# Mutations in a minibinder against an Asgard MoaD/ThiS family protein

Target, a MoaD/ThiS family protein from the Asgard group: MIILSRALEKAGAKTITVSKSITVSQLLEELKLSDTHVVLVDGKKADLDTELNEDDKVVILPIIAGG

Starting design, a 91-residue minibinder: MSAEEVNERMEEVAELFFDNGHPAGNGLLIILYSVMMKLLEKESYSEATALDIFEEVKKSFIDDFSERTFRIARRAIIHIFNGEGFESLLN

A model of the two together, with the target as the first chain:
Amino acid sequence: MIILSRALEKAGAKTITVSKSITVSQLLEELKLSDTHVVLVDGKKADLDTELNEDDKVVILPIIAGG
Amino acid sequence: MSAEEVNERMEEVAELFFDNGHPAGNGLLIILYSVMMKLLEKESYSEATALDIFEEVKKSFIDDFSERTFRIARRAIIHIFNGEGFESLLN
Repeated sequence: MIILSRALEKAGAKTITVSKSITVSQLLEELKLSDTHVVLVDGKKADLDTELNEDDKVVILPIIAGG
Repeated sequence: MSAEEVNERMEEVAELFFDNGHPAGNGLLIILYSVMMKLLEKESYSEATALDIFEEVKKSFIDDFSERTFRIARRAIIHIFNGEGFESLLN
């Protein structure tokens, strides 16, 4: 079951599974996204230096949408 | 309620806020997503369990969202479990 898939798509979220060990900062750089995004790892808030592991479920949302 | 039913109700309120351009829309979505991910770890779903999880999620995001956004999210969870509509939350 994919959680909140319609709302996430409408909000412009990126939902990915990480294929290698990288940091949140490195992931954002690879995706050419700025630090104005909120990154969730398995539903938990992640900082820029948080390490992501293979098969982590990552959701990336823009922070400036007034939320 | 089943996980599928809770998720559908969360979709409804999140979409309503986005469709109306409400300033709390992204915060509401982020909070509900975080609550749902933790709720899936539980054996049963209740309003009380969801609200306990919400308070933990609020602590994680205390510096990211306004108190109004948290108040909206709390009320949305209550409406999700009691079957009420969401339009009154837009005000």

Binder helix 1 lay against the target's N-terminal segment, including Arg6 and Lys10. Helix 2 covered a hydrophobic surface around target Leu4, Leu8, Leu40 and Leu61, and helix 3 reached target Lys45. All structures and binding outcomes were computed rather than measured. Each design was built on and compared with the reference, the best design up to that point.

## A3W+L32K+D64N

Binder Ala3 and Leu32 grazed target Met1 and Leu4, respectively, and Asp64 formed a salt bridge with target Lys45. The mutations yielded a much looser predicted binder. Asn64 hydrogen-bonded to target Lys45 and touched Ile63, while Trp3 met target Ile3. Helix 1 lost contacts with target Met1 and Leu4, perhaps disturbed by the bulky Trp3 or charged Lys32.

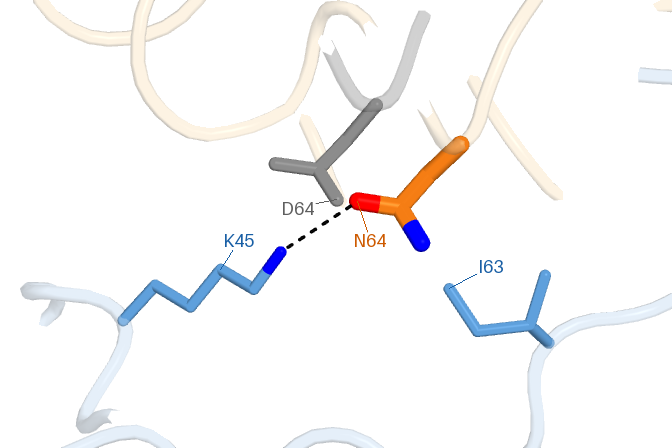
D64N with target Lys45 and Ile63 (old side chain gray, new orange, target residues blue). These views use one predicted model apiece and draw its polar contacts as dashes; the text goes by what most predictions agree on, which may be fewer bonds.

## P23Q+M37H+T69L

Binder Pro23 shared a backbone hydrogen bond with target Gly67, which Thr69 brushed, and Met37 rested on target Asp42 and Gly43. Upon mutation, the complex was predicted to form about as readily. His37 bonded to the target Asp42 backbone and Leu69 packed against Gly67, possibly offsetting the lost bond at binder position 23.

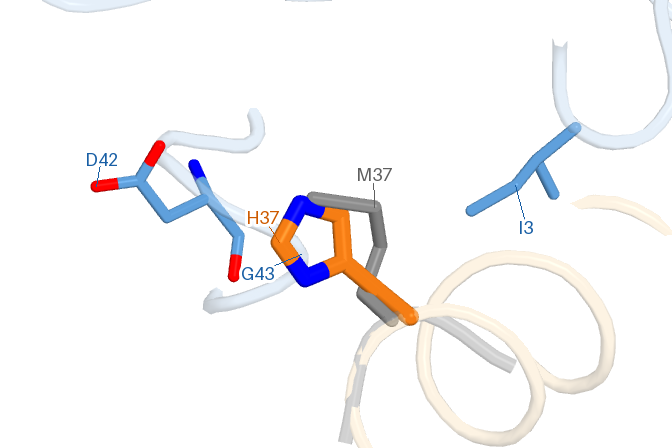
M37H with target Ile3, Asp42 and Gly43.

## F18I+N26Q+L29M

Binder Phe18 contacted target Ala11, Asn26 bonded to the target Pro62 backbone, and Leu29 covered target Leu4, Ala7 and Leu8. The change seemed to do little to predicted binding. Gln26 added a bond to the target Ile64 backbone, while Met29 exchanged target Leu4 for Ala11 and Leu61. These conservative replacements probably just redistributed the packing.

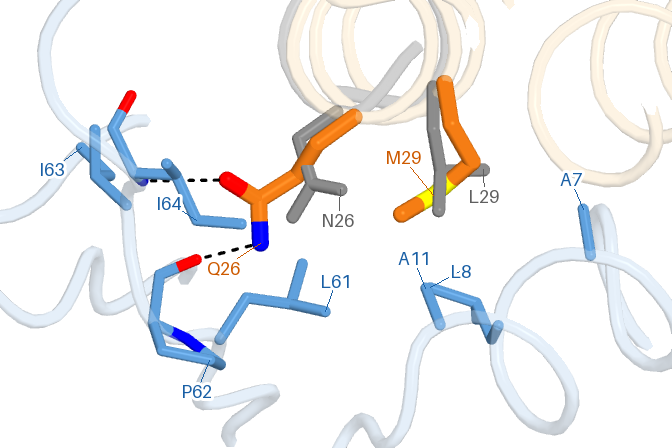
L29M+N26Q with target Ala7, Leu8, Ala11 and Leu61 through Ile64.

## M10I+N26E+S34D

Binder Met10 contacted target Leu4, while Asn26 and Ser34 bonded to the backbone of target Pro62 and Gly43. The mutations yielded a looser binder in the model. Ile10 kept its contact, but Glu26 shifted to target Ile64 and Asp34 lost the Gly43 bond. Carboxylates normally cannot donate hydrogen bonds to backbone carbonyls, which may explain the decline.

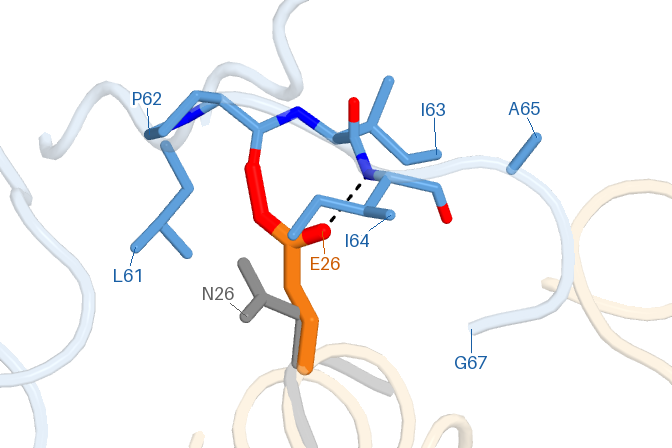
N26E with target Leu61 through Ala65 and Gly67.

## E4L+E15H+A24K

Binder Glu4 touched target Met1, Glu15 formed salt bridges with target Arg6 and Lys10, and Ala24 skimmed the target's terminal glycines. The modelled complex formed about as readily after mutation. His15 retained packing without salt bridges, and Lys24 bonded to the target Gly66 backbone. The bridges were apparently dispensable or compensated.

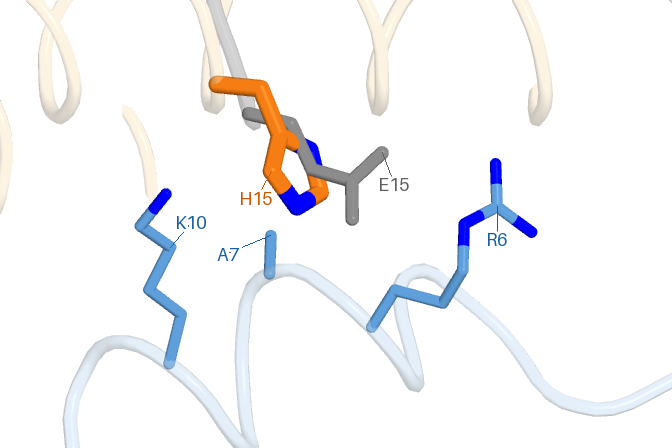
E15H with target Arg6, Ala7 and Lys10.

## L28G+Y33F+F61H

Binder Leu28 had no stable target contact. Tyr33 sat among target Ile3, Leu4, Leu8, Leu40, Gly43 and Val59, and Phe61 lay against target Leu40 and Lys45. The change seemed to hurt predicted binding severely, leaving no reliable pose. Helix destabilization by glycine, loss of the tyrosine hydroxyl and a more polar position 61 were all possible causes.

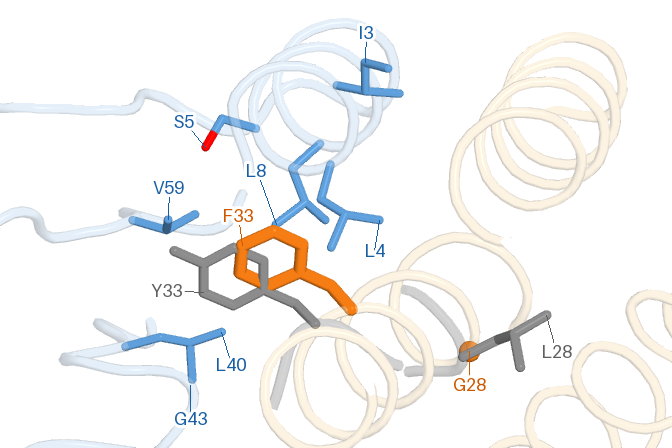
Y33F+L28G with target Ile3, Leu4, Leu8, Leu40 and Val59.

## E4R+E11R+A14I

Binder Glu4 touched target Met1, Glu11 bonded to the backbone of target Ser5, Arg6 and Ala7, and Ala14 grazed target Ala7. The mutations yielded a far looser predicted binder of uncertain placement. Glu11 had probably capped the target helix by accepting hydrogen bonds from its amides, a role unsuited to arginine, especially beside target Arg6.

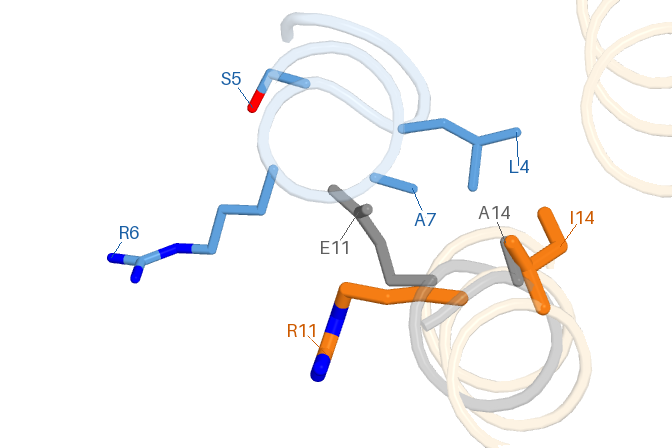
E11R+A14I with target Leu4 through Ala7.

## A14W

Binder Ala14 made only glancing contact with target Ala7. Upon A14W, the complex was expected to form about as readily. Trp14 packed against target Ala7 and Lys10, but neighboring contacts disappeared, including the salt bridge from binder Asp19 to target Lys10. Gains and losses plausibly cancelled.

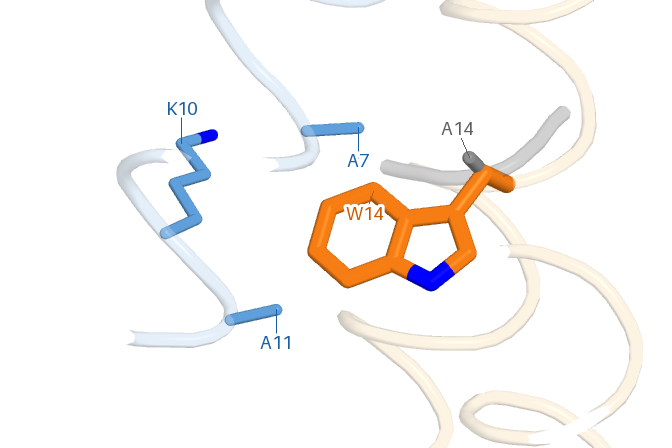
A14W with target Ala7, Lys10 and Ala11.

## N7Q+E11D+F61R

Binder Asn7 bonded to the target Leu4 backbone, Glu11 capped the target helix, and Phe61 contacted target Leu40 and Lys45. The change appeared to hurt predicted affinity greatly. Gln7 and Asp11 preserved the backbone bonds, and Asp11 added a salt bridge to target Arg6. Arg61 lost target Leu40 and placed positive charge beside Lys45, a plausible liability.

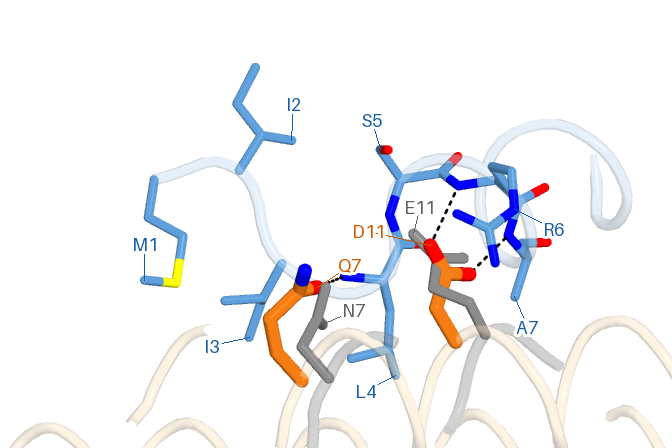
E11D+N7Q with target Met1 through Ala7.

## A3K+A14E+E15D

Binder Ala3 and Ala14 lightly touched target Met1 and Ala7, and Glu15 paired with target Arg6 and Lys10. The mutations yielded a much looser computed binder without a dependable pose. No contacts could explain this, although charge at position 14 or aspartate's poor helix propensity may have contributed.

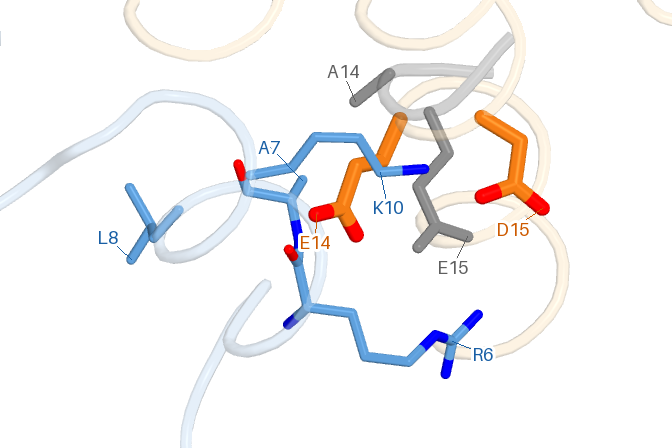
E15D+A14E laid onto the earlier design's pose, with target Arg6, Ala7, Leu8 and Lys10.

## E11Q+M37Q+F61I

Binder Glu11 capped the target helix, Met37 rested on target Asp42 and Gly43, and Phe61 contacted target Leu40 and Lys45. Upon mutation, the modelled complex formed less readily. Gln11 and Gln37 maintained their predecessors' contacts, whereas Ile61 lost target Leu40 and scarcely reached Lys45. Removal of the aromatic ring was again a suspect.

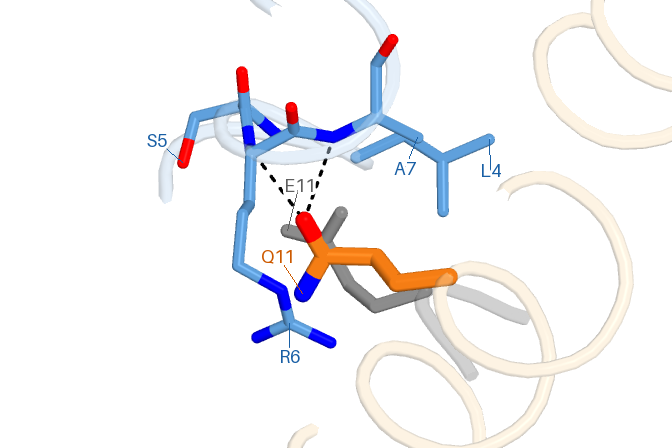
E11Q with target Leu4 through Ala7.

## E15R+Y33E+F65H

Binder Glu15 paired with target Arg6 and Lys10, Tyr33 filled the hydrophobic patch, and Phe65 touched target Gly67. The change seemed to hurt predicted binding badly, and no trustworthy pose emerged. Glu33 would bury charge among nonpolar residues, and Arg15 would face like charges.

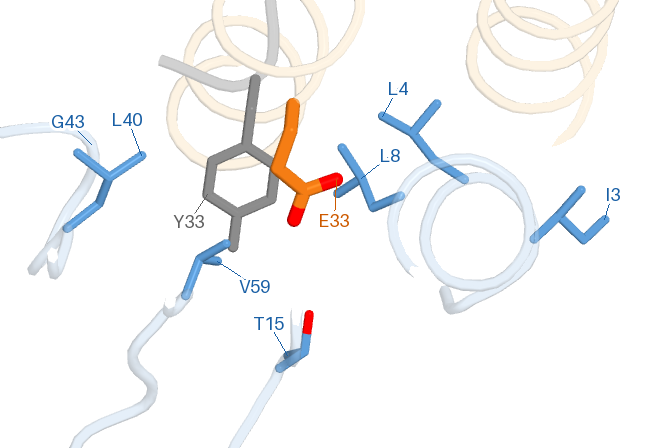
Y33E with target Ile3, Leu4, Leu8, Leu40 and Val59.

## E11S+V13A+F18L

Binder Glu11 capped the target helix, Val13 lacked persistent target contact, and Phe18 touched target Ala11. The mutations yielded a predicted binder roughly equivalent to the reference. Ser11 kept only the backbone bond to target Ala7. Compensation may have come from Leu18 reaching target Lys10 and binder Asn7 bonding to the target Ile2 backbone.

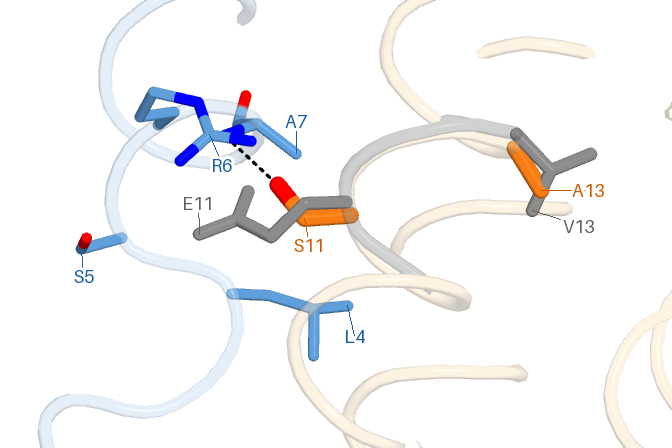
E11S+V13A with target Leu4 through Ala7.

## F18L+K38R+D64N

Binder Phe18 touched target Ala11, Lys38 lay near the like-charged target Lys44, and Asp64 paired with target Lys45. Upon mutation, the complex was predicted to form more readily, and this design became the reference. Leu18 spread across target Ala7, Lys10 and Ala11, Arg38 only brushed target Lys44, and Asn64 hydrogen-bonded to target Lys45. Broader packing and reduced repulsion may both have helped.

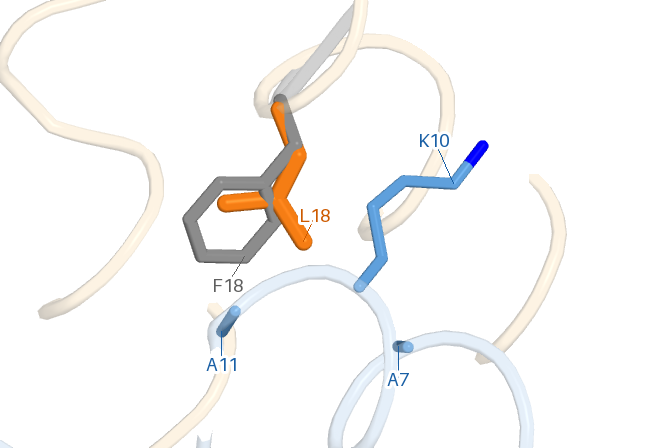
F18L with target Ala7, Lys10 and Ala11.

## L29V

Binder Leu29 covered target Leu4, Ala7 and Leu8. The L29V change seemed to help predicted binding and was carried forward. Val29 exchanged target Leu4 for Ala11, and binder Asn26 gained packing and a backbone hydrogen bond with that alanine. A side chain shorter than leucine or methionine probably let the target helix settle closer.

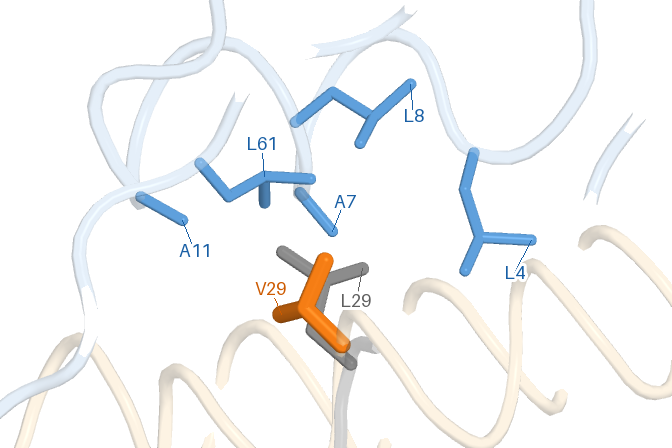
L29V with target Leu4, Ala7, Leu8, Ala11 and Leu61.

## E11Q+I30T+H79A

Binder Glu11 capped the target helix, Ile30 contacted target Val38, Leu40 and Leu61, and His79 had no steady target contact. The mutations yielded a tighter predicted binder, which became the reference. Gln11 preserved the cap, Thr30 relinquished target Val38, and binder Met36 gained target Leu4. The contacts did not clearly explain the improvement, and E11Q had also appeared in a poorer design.

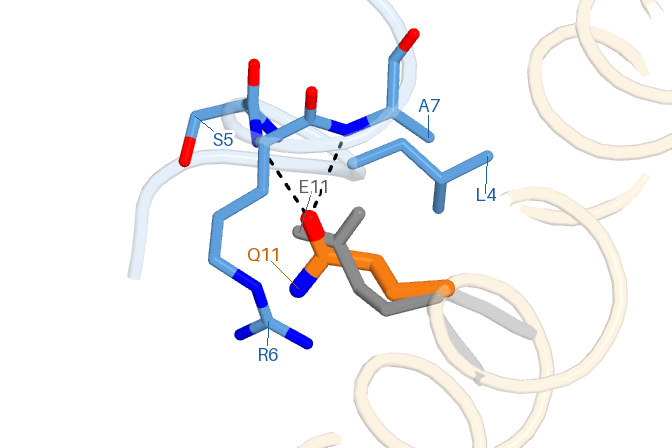
E11Q with target Leu4 through Ala7.

## Q11D+V29L+S60E

Binder Gln11 capped the target helix, Val29 contacted target Ala7, Leu8 and Ala11, and the Ser60 backbone bonded to target Lys45. Upon mutation, the modelled complex formed far less readily. Asp11 again added a salt bridge to target Arg6, and Glu60 bonded to the target Lys45 backbone. With Leu29 restored, binder Asn26 lost target Ala11, consistent with valine fitting better, though the shorter Asp11 may have contributed.

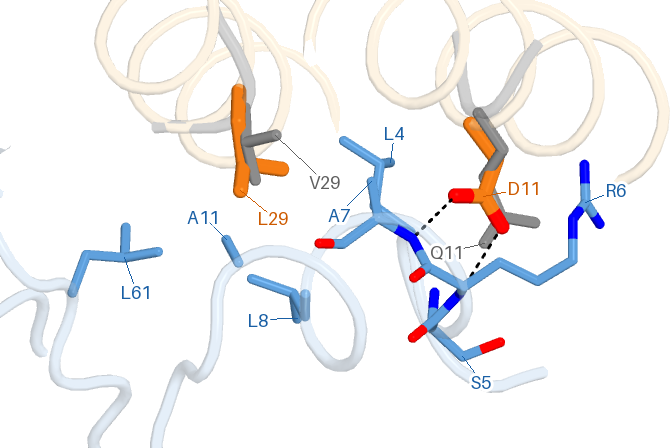
Q11D+V29L with target Leu4 through Leu8, Ala11 and Leu61.

## Final design

The best design carried E11Q+F18L+L29V+I30T+K38R+D64N+H79A. It was predicted to bind far better than the starting design, with a confidently modelled interface.

Final sequence: MSAEEVNERMQEVAELFLDNGHPAGNGLVTILYSVMMRLLEKESYSEATALDIFEEVKKSFIDNFSERTFRIARRAIIAIFNGEGFESLLN

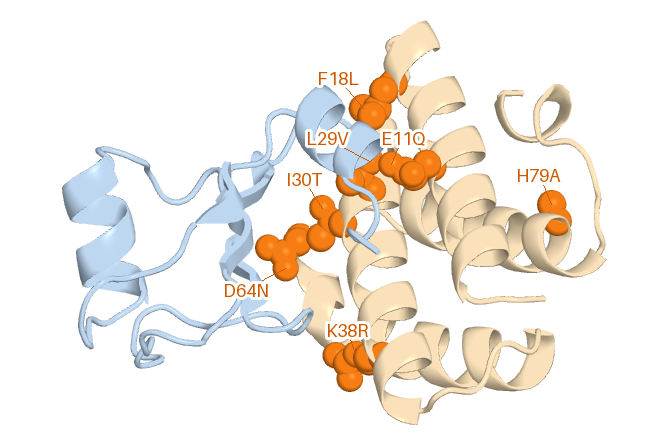
The final complex, with target pale blue, binder pale orange and mutated side chains as orange spheres.

## What the predictions favored

The predictions favored a hydrophobic center with binder Tyr33 among target Leu4, Leu8, Leu40 and Val59, and Phe61 against target Leu40 and Lys45. Every design replacing either aromatic fared worse, although always alongside other mutations. The only isolated gain came from the small, nonpolar Val29 facing target Ala7, Leu8 and Ala11, with Leu18 and Thr30 accommodated nearby.

Around this center, the models favored neutral polar side chains bonding to the target backbone, namely binder Asn7, Asn26 and Ser34, and glutamine or glutamate at position 11 to cap the target helix. Extra salt bridges did not ensure better predicted binding. Features to avoid, judging from combined mutations, were acids at binder positions 26, 33 and 34, aspartate at 11, and positive charge facing target Arg6, Lys10 or Lys45.